Mutating a nanobody against glucose-inhibited division protein B

The target is glucose-inhibited division protein B from Thioalkalivibrio: MQLGEKIVLKGINAVWLGLAMTALLVACGGERVSPVTLEQLAASAPAFNGELVETEGVVNRFDDPEHYWLEDDAINRVAVKPGSAVRDHLGENLRVVGRFSYHPEEGRRIEIDAAATAALRASP

The starting nanobody, numbered sequentially along its chain, is: QVQLQESGGGLVQAGGSLRLSCAASGSTISILDMGWYRQAPGKEREFVATILRDGFINYADSVKGRFTISRDNAKNTVYLQMNSLKPEDTAVYYCAVIRPRRRGSNDYRYYWGQGTQVTVSS

Structure prediction before any mutation:
């Protein structure tokens, strides 16, 4: 019997997406934290404007003026503020929690919640 | 291989306006860090404005409030709107793509267009 069925679960991305679905919900002052990827934030910035998010990426910087961002392997970027929250992690993959905003002239950025971010790093 | 072509330069009286365009080919500007720089005769090339791929915009102090950098991803073009022009703004203006030599590095490589002349007369 040829049912036309194939093993169609070529799920390299399925495992990756599955991890995203089990994303950690970190409560911050009773507000729910939305776990999101840099790809989602870059592709759908208006939808996340004003939300408390958790994301991750490699810390990068531009010197003049000082500007930091998180970047994934597909070069999706979201700026991070303040620089002091990430300065010691240049070139490292870092998980952060913060308030996401999108503005036509300021771009995509996260105002890092230092306490919530520190709590992530203190958790084993 | 990104290629950059500037246009929109010319002669203008002080107080006037010009809009420079930088049309890119060979890459999509939404994934590029880009800027405008200028070089007056006998001087070093100096920073004017940048627009990074995350949307961050920065200006040199000498042009803040007068110049506006922007991009149009559909036309693959970066613009520099220059208002309230002064004779001191006279220079060749260059569009650039800015790339770090290594990820996580502050050592940059610049890819330049051919430049467009802006002359501001008194």
């Amino acid at each position: 019997m040829q049912l036309g069925e194939k093993i169609v679960l070529k799920g390299i991305n399925a495992v990756w997406l599955g991890l995203a679905m089990t994303a950690l919900l970190v409560a911050c002052g009773g507000e729910r934290v939305s776990p999101v990827t840099l790809e989602q934030l870059a592709a759908s910035a208006p939808a996340f404007n004003g939300e408390l998010v958790e994301t991750e990426g490699v810390v990068n910087r531009f010197d003049d003026p000082e500007h930091y961002w998180l970047e994934d392997d597909a070069i999706n970027r979201v700026a991070v503020k303040p620089g002091s929250a990430v300065r010691d992690h240049l070139g490292e993959n870092l998980r952060v929690v913060g308030r996401f905003s999108y503005h036509p002239e300021e771009g995509r950025r996260i105002e890092i919640d230092a306490a919530a971010t520190a709590a992530l790093r203190a958790s084993p | 291989q990104v290629q950059l072509q500037e246009s929109g330069g010319g002669l203008v009286q002080a107080g006037g306006s010009l809009r420079l365009s930088c049309a890119a080919s060979g890459s999509t500007i939404s994934i590029l860090d880009m800027g405008w720089y200028r070089q007056a005769p006998g001087k070093e090339r100096e920073f004017v404005a940048t627009i990074l791929r995350d949307g961050f915009i920065n200006y040199a102090d000498s042009v803040k409030g007068r110049f506006t950098i922007s991009r149009d991803n559909a036309k693959n073009t970066v613009y520099l709107q220059m208002n309230s022009l002064k004779p001191e703004d006279t220079a060749v203006y260059y569009c650039a793509v800015i790339r770090p030599r290594r990820r996580g590095s502050n050592d940059y490589r610049y890819y330049w267009g051919q430049g467009t002349q802006v002359t501001v007369s008194s």

All structures and binding effects here are computed, not measured, and may be mistaken.

Could Arg53→Thr, in the binder's CDR2, cost it some of its grip on the target?

Prediction: No, the modelled grip tightens. Arg53 lies against the target's Ile75 and Arg77, putting two positive charges close together. Threonine still touches Arg77 but is neutral, so relief of repulsion probably explains the gain. This candidate becomes the parent, the best design so far, on which further mutations are made.

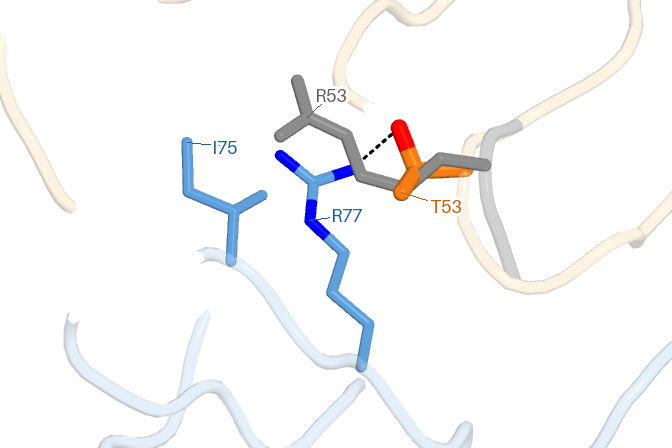
Arg53→Thr, with the old side chain in gray, the new in orange, and the target's Ile75 and Arg77 in blue. Only one of the repeated predictions is pictured each time, with dashes for its possible hydrogen bonds; only those that persist from model to model count as bonds in the text.

True or false: Asn106→Gly, in CDR3, would cost the binder some of its binding.

Prediction: False; computed binding stays about the same. Asparagine rests against the target's Asp63 and hydrogen-bonds to it, whereas glycine only grazes Arg61 and Asp63. That bond seems dispensable. The parent stays.

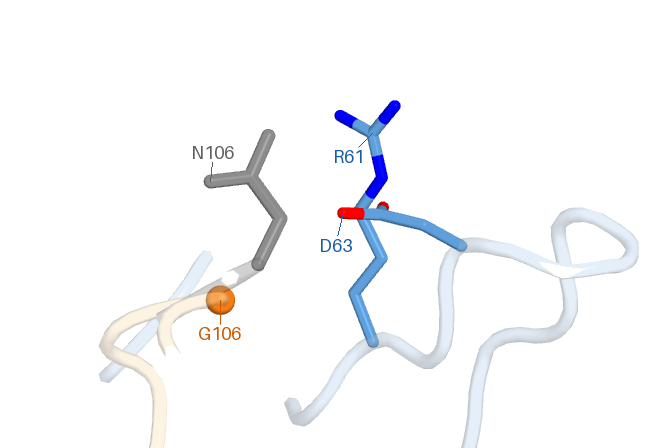
Asn106→Gly beside the target's Arg61 and Asp63.

Tell me if Asp33→Asn, in CDR1, compromises binding.

Prediction: Yes, predicted binding is badly compromised. Aspartate's salt bridge to the target's Arg77 becomes a neutral hydrogen bond, and the binder's Asn106 slips off the target's Asp63. Since asparagine is almost the same shape, the negative charge is probably what matters. Asp33 stays.

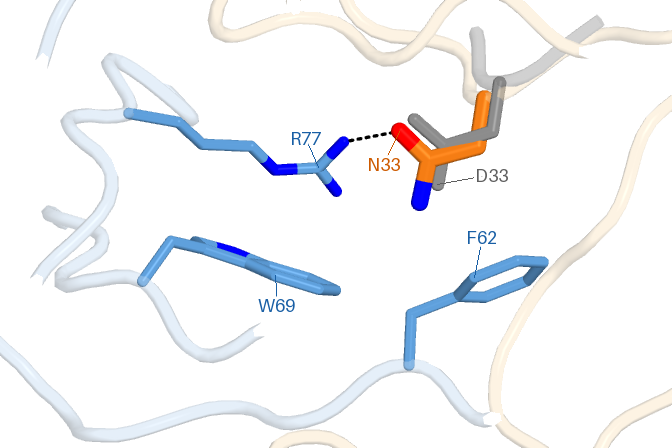
Asp33→Asn with the target's Phe62, Trp69 and Arg77.

How would Phe56→Lys, in CDR2, change the interaction with the target?

Prediction: It would weaken it sharply. Phenylalanine lies against the target's Pro65 and His67, while the lysine candidate finds no reliable binding position. A flexible, charged chain is presumably a poor substitute for a flat face against those rings.

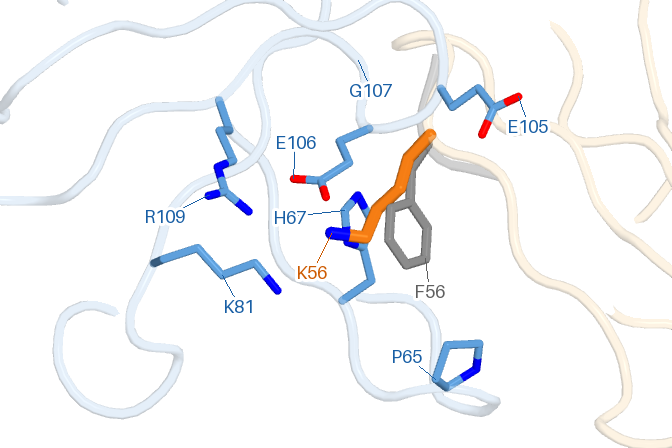
Phe56→Lys, laid onto the parent's pose, near the target's Pro65, His67 and Glu106.

Could Leu52→Val, also in CDR2, loosen the binder's grip?

Prediction: Yes, the expected grip loosens greatly. Leucine reaches the target's Phe62 and His67, and with valine the complex cannot be modelled with confidence. Valine is hydrophobic too, but may be too short to reach these rings.

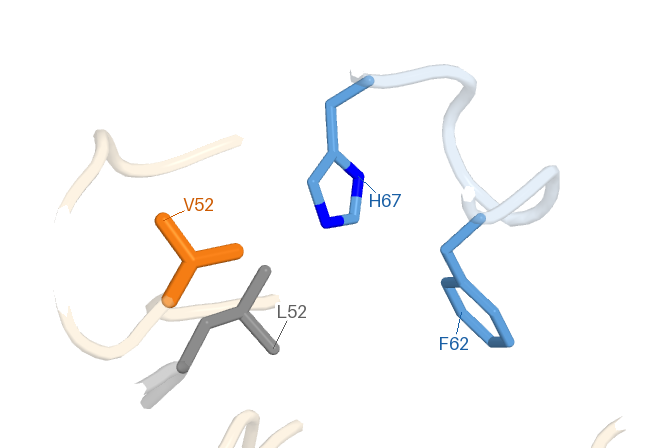
Leu52→Val beside the target's Phe62 and His67.

True or false: Asp54→Ser, in CDR2, would cost the binder some binding.

Prediction: True, much of the predicted binding is lost. Asp54 hydrogen-bonds to the target's His67, nestles against His67 and Arg77, and makes a backbone-to-backbone hydrogen bond with Arg108. Serine yields no dependable pose, perhaps because it is shorter and lacks a charge to complement these surroundings.

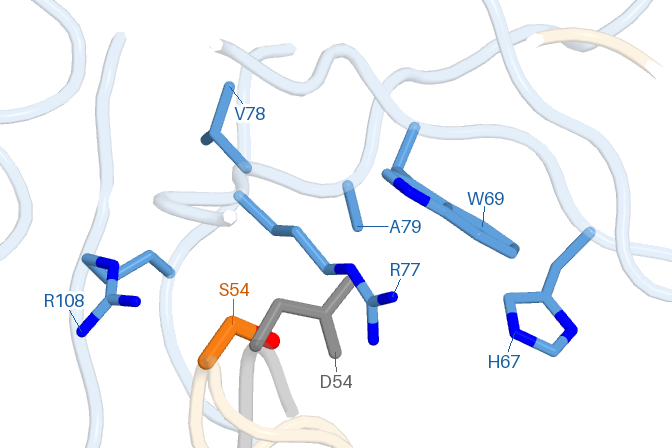
Asp54→Ser near the target's His67, Arg77 and Arg108.

Tell me if Asp54→Thr compromises binding.

Prediction: Yes, modelled binding suffers severely, and the binder's placement is again uncertain. Threonine offers a hydroxyl and more bulk than serine, but apparently neither replaces aspartate's carboxylate beside the target's His67 and Arg77.

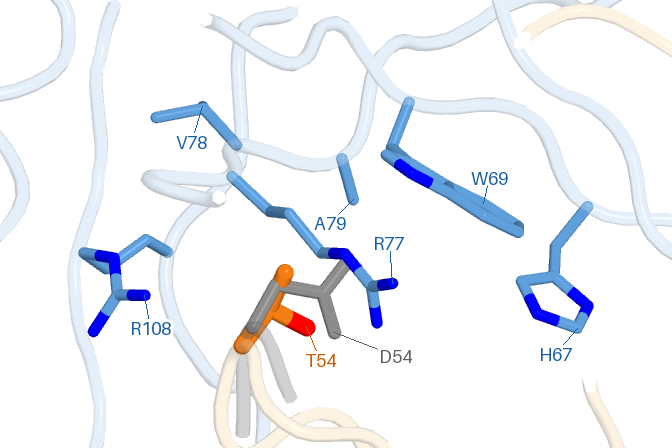
Asp54→Thr with the target's His67, Arg77 and Arg108.

How would Asp54→Trp change the interaction?

Prediction: It would weaken it greatly, leaving no trustworthy pose. Tryptophan may crowd the space by the target's His67 and Arg77. What it shares with serine and threonine, though, is the loss of the carboxylate, the likelier common cause. The parent keeps Asp54.

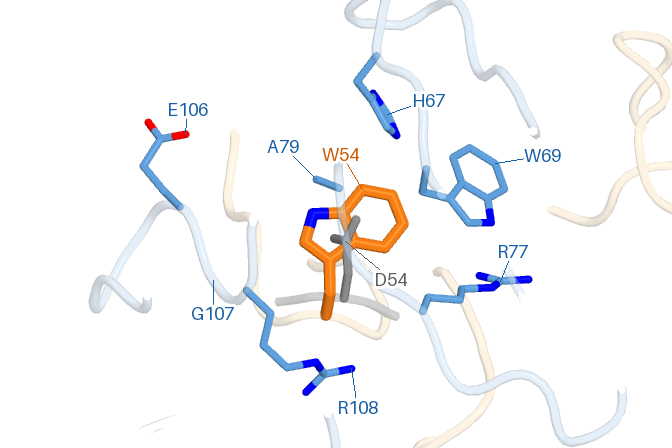
Asp54→Trp among the target's His67, Trp69, Arg77 and Arg108.

Could Gly55→Thr, in CDR2, cost the binder some grip?

Prediction: Yes, the computed grip is far looser. Glycine only brushes the target's Pro104 through Gly107, yet with threonine no convincing complex emerges. There may be no room for a side chain, or the binder's loop may need a backbone bend that glycine adopts most easily.

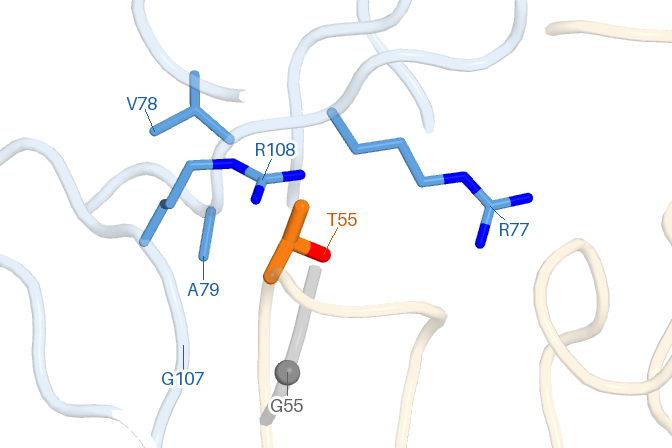
Gly55→Thr near the target's Arg77, Gly107 and Arg108.

True or false: Phe56→Tyr would cost the binder some binding.

Prediction: False; predicted binding is retained at about the same level. Tyrosine preserves the ring's contacts with the target's Pro65 and His67 and also reaches Glu106. The extra contact brings no clear benefit, so Phe56 remains.

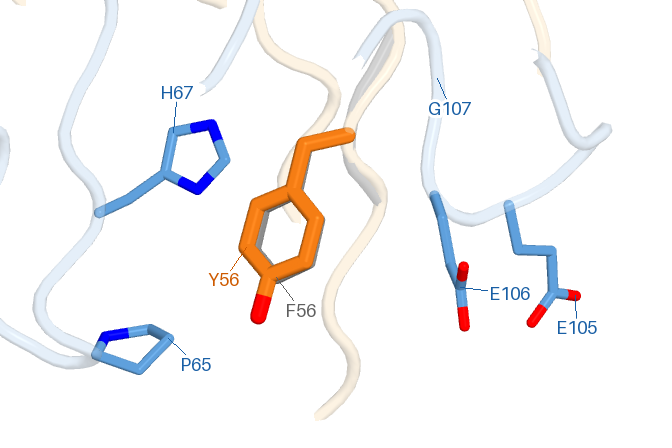
Phe56→Tyr beside the target's Pro65, His67 and Glu106.

Tell me if Phe56→Leu compromises binding.

Prediction: Yes, expected binding falls, though less than with lysine. Leucine touches the target's His67 and Glu106 but loses Pro65. Taken together, the substitutions here suggest that hydrophobic bulk helps and an aromatic ring spanning Pro65 and His67 helps more. The parent is unchanged.

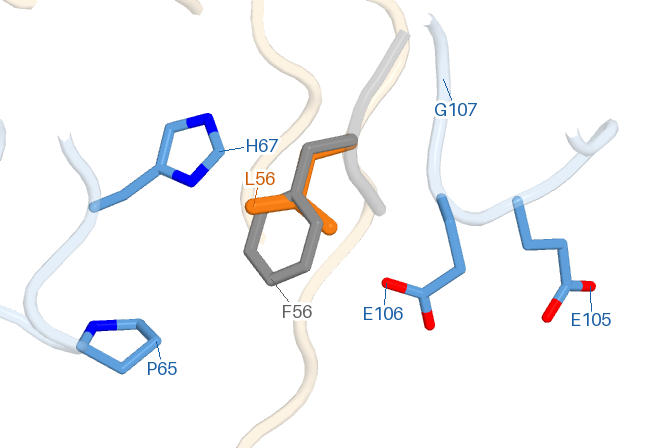
Phe56→Leu with the target's Pro65, His67 and Glu106.

How would Leu52→Phe change the interaction?

Prediction: It would strengthen it. Phenylalanine keeps leucine's contacts with the target's Phe62 and His67 and extends to Trp69, although the binder's Asn106 comes away from the target's Asp63. A larger side chain seems to fill this aromatic patch better, consistent with the result for valine. This candidate, carrying Phe52 and Thr53, becomes the parent.

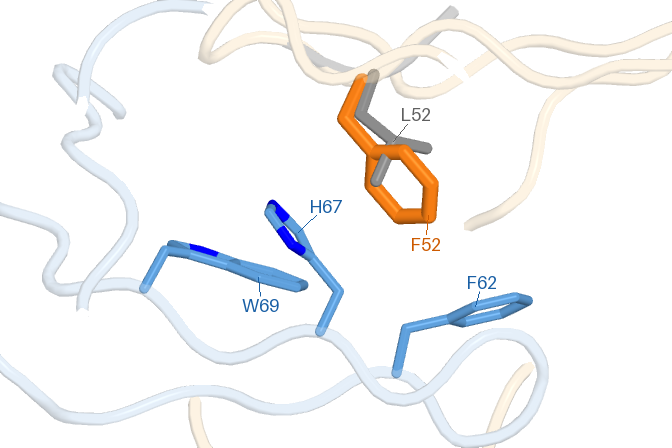
Leu52→Phe against the target's Phe62, His67 and Trp69.

Could Gly55→Lys loosen the binder's grip?

Prediction: Yes, the modelled grip loosens drastically. In place of glycine's light contact with the target's Pro104 through Gly107, there is no credible pose. Long, charged lysine fares like short, neutral threonine, suggesting that the trouble is having a side chain at all. Gly55 stays.

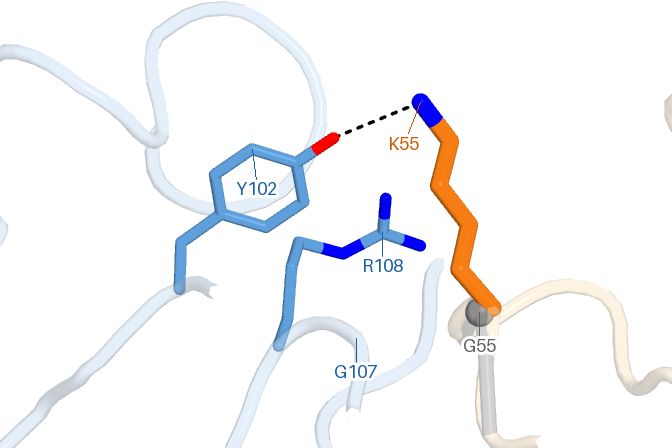
Gly55→Lys near the target's Tyr102, Gly107 and Arg108.

True or false: Tyr108→Arg, in the binder's CDR3, would cost it some binding.

Prediction: False; computed binding is roughly unchanged. Tyrosine touches the target's Arg61 and Phe62 and hydrogen-bonds to the Arg61 backbone, while arginine keeps only Phe62. Elsewhere, the binder's Phe52 and Asn106 gain contact with the target's Pro65 and Asp63, respectively, and its Arg103 loses close contact with the target's Glu71. These shifts may cancel out. The parent keeps tyrosine.

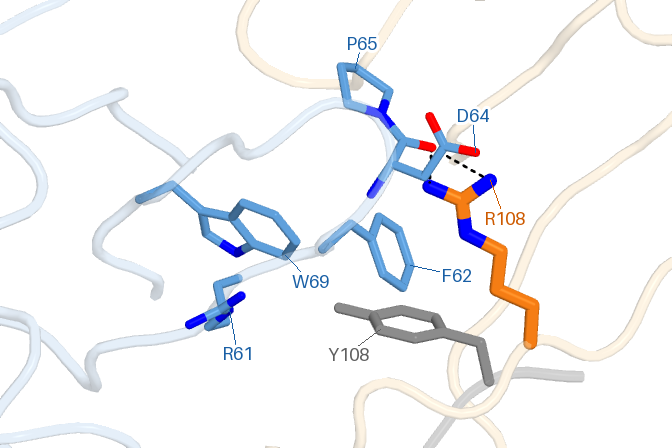
Tyr108→Arg in the binder, beside the target's Arg61 and Phe62.

Tell me if Thr53→Arg compromises binding.

Prediction: Yes, predicted binding drops steeply. The restored arginine touches the target's Ile75 and hydrogen-bonds to its backbone, but again brings positive charge beside Arg77, and the backbone hydrogen bond that Thr53 makes to the target's Arg108 in this parent disappears. The binder's Ile31 loses the target's Ile75, while its Phe47 and Tyr110 pick up the target's Pro65 and Phe62. Repulsion probably outweighs the added contacts, so Thr53 stays.

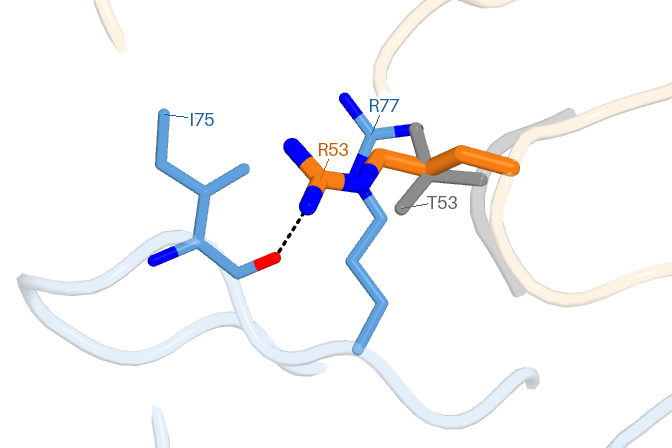
Thr53→Arg beside the target's Ile75 and Arg77.

How would Pro100→Gln, in CDR3, change the interaction?

Prediction: It would strengthen it greatly. Proline makes no lasting contact, whereas glutamine hydrogen-bonds to the target's Asn60 and the backbone of Arg61. The binder's Arg103 also settles against the target's Asn60 and forms a salt bridge with Glu71. In exchange, the binder's Phe52 leaves the target's Trp69, its Tyr108 gives up the bond to the Arg61 backbone, and its framework Arg71 nears the target's like-charged Arg108. Glutamine's amide, which both donates and accepts hydrogen bonds, likely drives the gain, and removing proline may also free the loop. This candidate is carried forward.

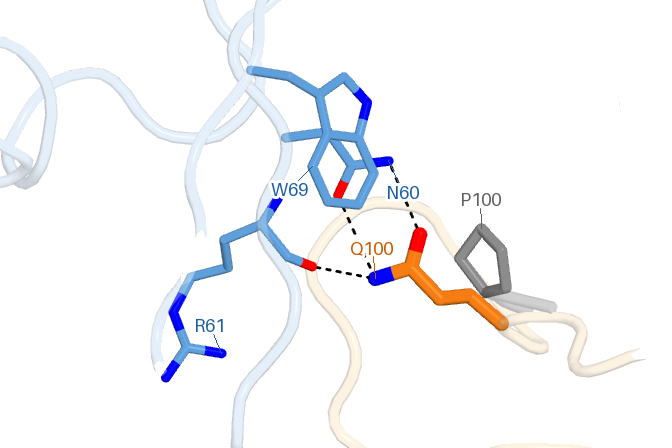
Pro100→Gln with the target's Asn60, Arg61 and Trp69.

The best design overall is Leu52→Phe + Arg53→Thr + Pro100→Gln, predicted to bind far better than the starting nanobody and with a confidently modelled interface: QVQLQESGGGLVQAGGSLRLSCAASGSTISILDMGWYRQAPGKEREFVATIFTDGFINYADSVKGRFTISRDNAKNTVYLQMNSLKPEDTAVYYCAVIRQRRRGSNDYRYYWGQGTQVTVSS

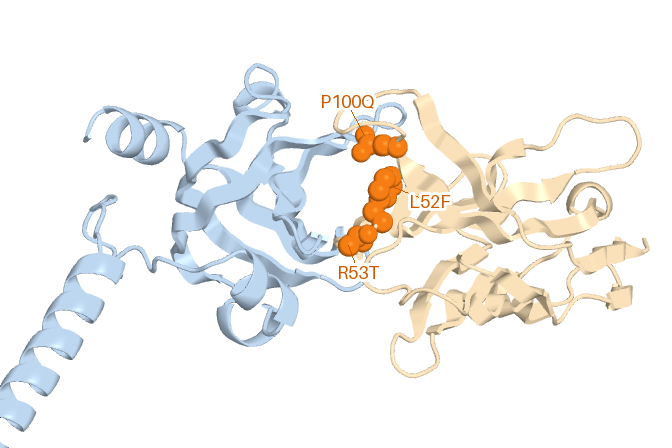
The final complex, with the target in pale blue, the binder in pale orange and the mutated side chains as orange spheres.

What does this target want from a binder?

Around the target's Arg77, the predictions favor aspartate at binder position 33 for the salt bridge, a small neutral residue such as threonine at 53, and aspartate at 54, which also bonds to His67. Against the target's Phe62, Pro65 and His67, they favor aromatic rings: phenylalanine at binder position 52, and phenylalanine or tyrosine at 56. Along the target's strand at Asn60 and Arg61, they favor a hydrogen-bonding glutamine at binder position 100, supported by Arg103 pairing with the target's Glu71. Binder positions 106 and 108 appear more forgiving, on the evidence of one substitution each.

The predictions argue against placing positive charge beside the target's Arg77, neutralizing the binder's Asp33 or Asp54, shrinking its residue 52, removing the ring at 56, or replacing Gly55.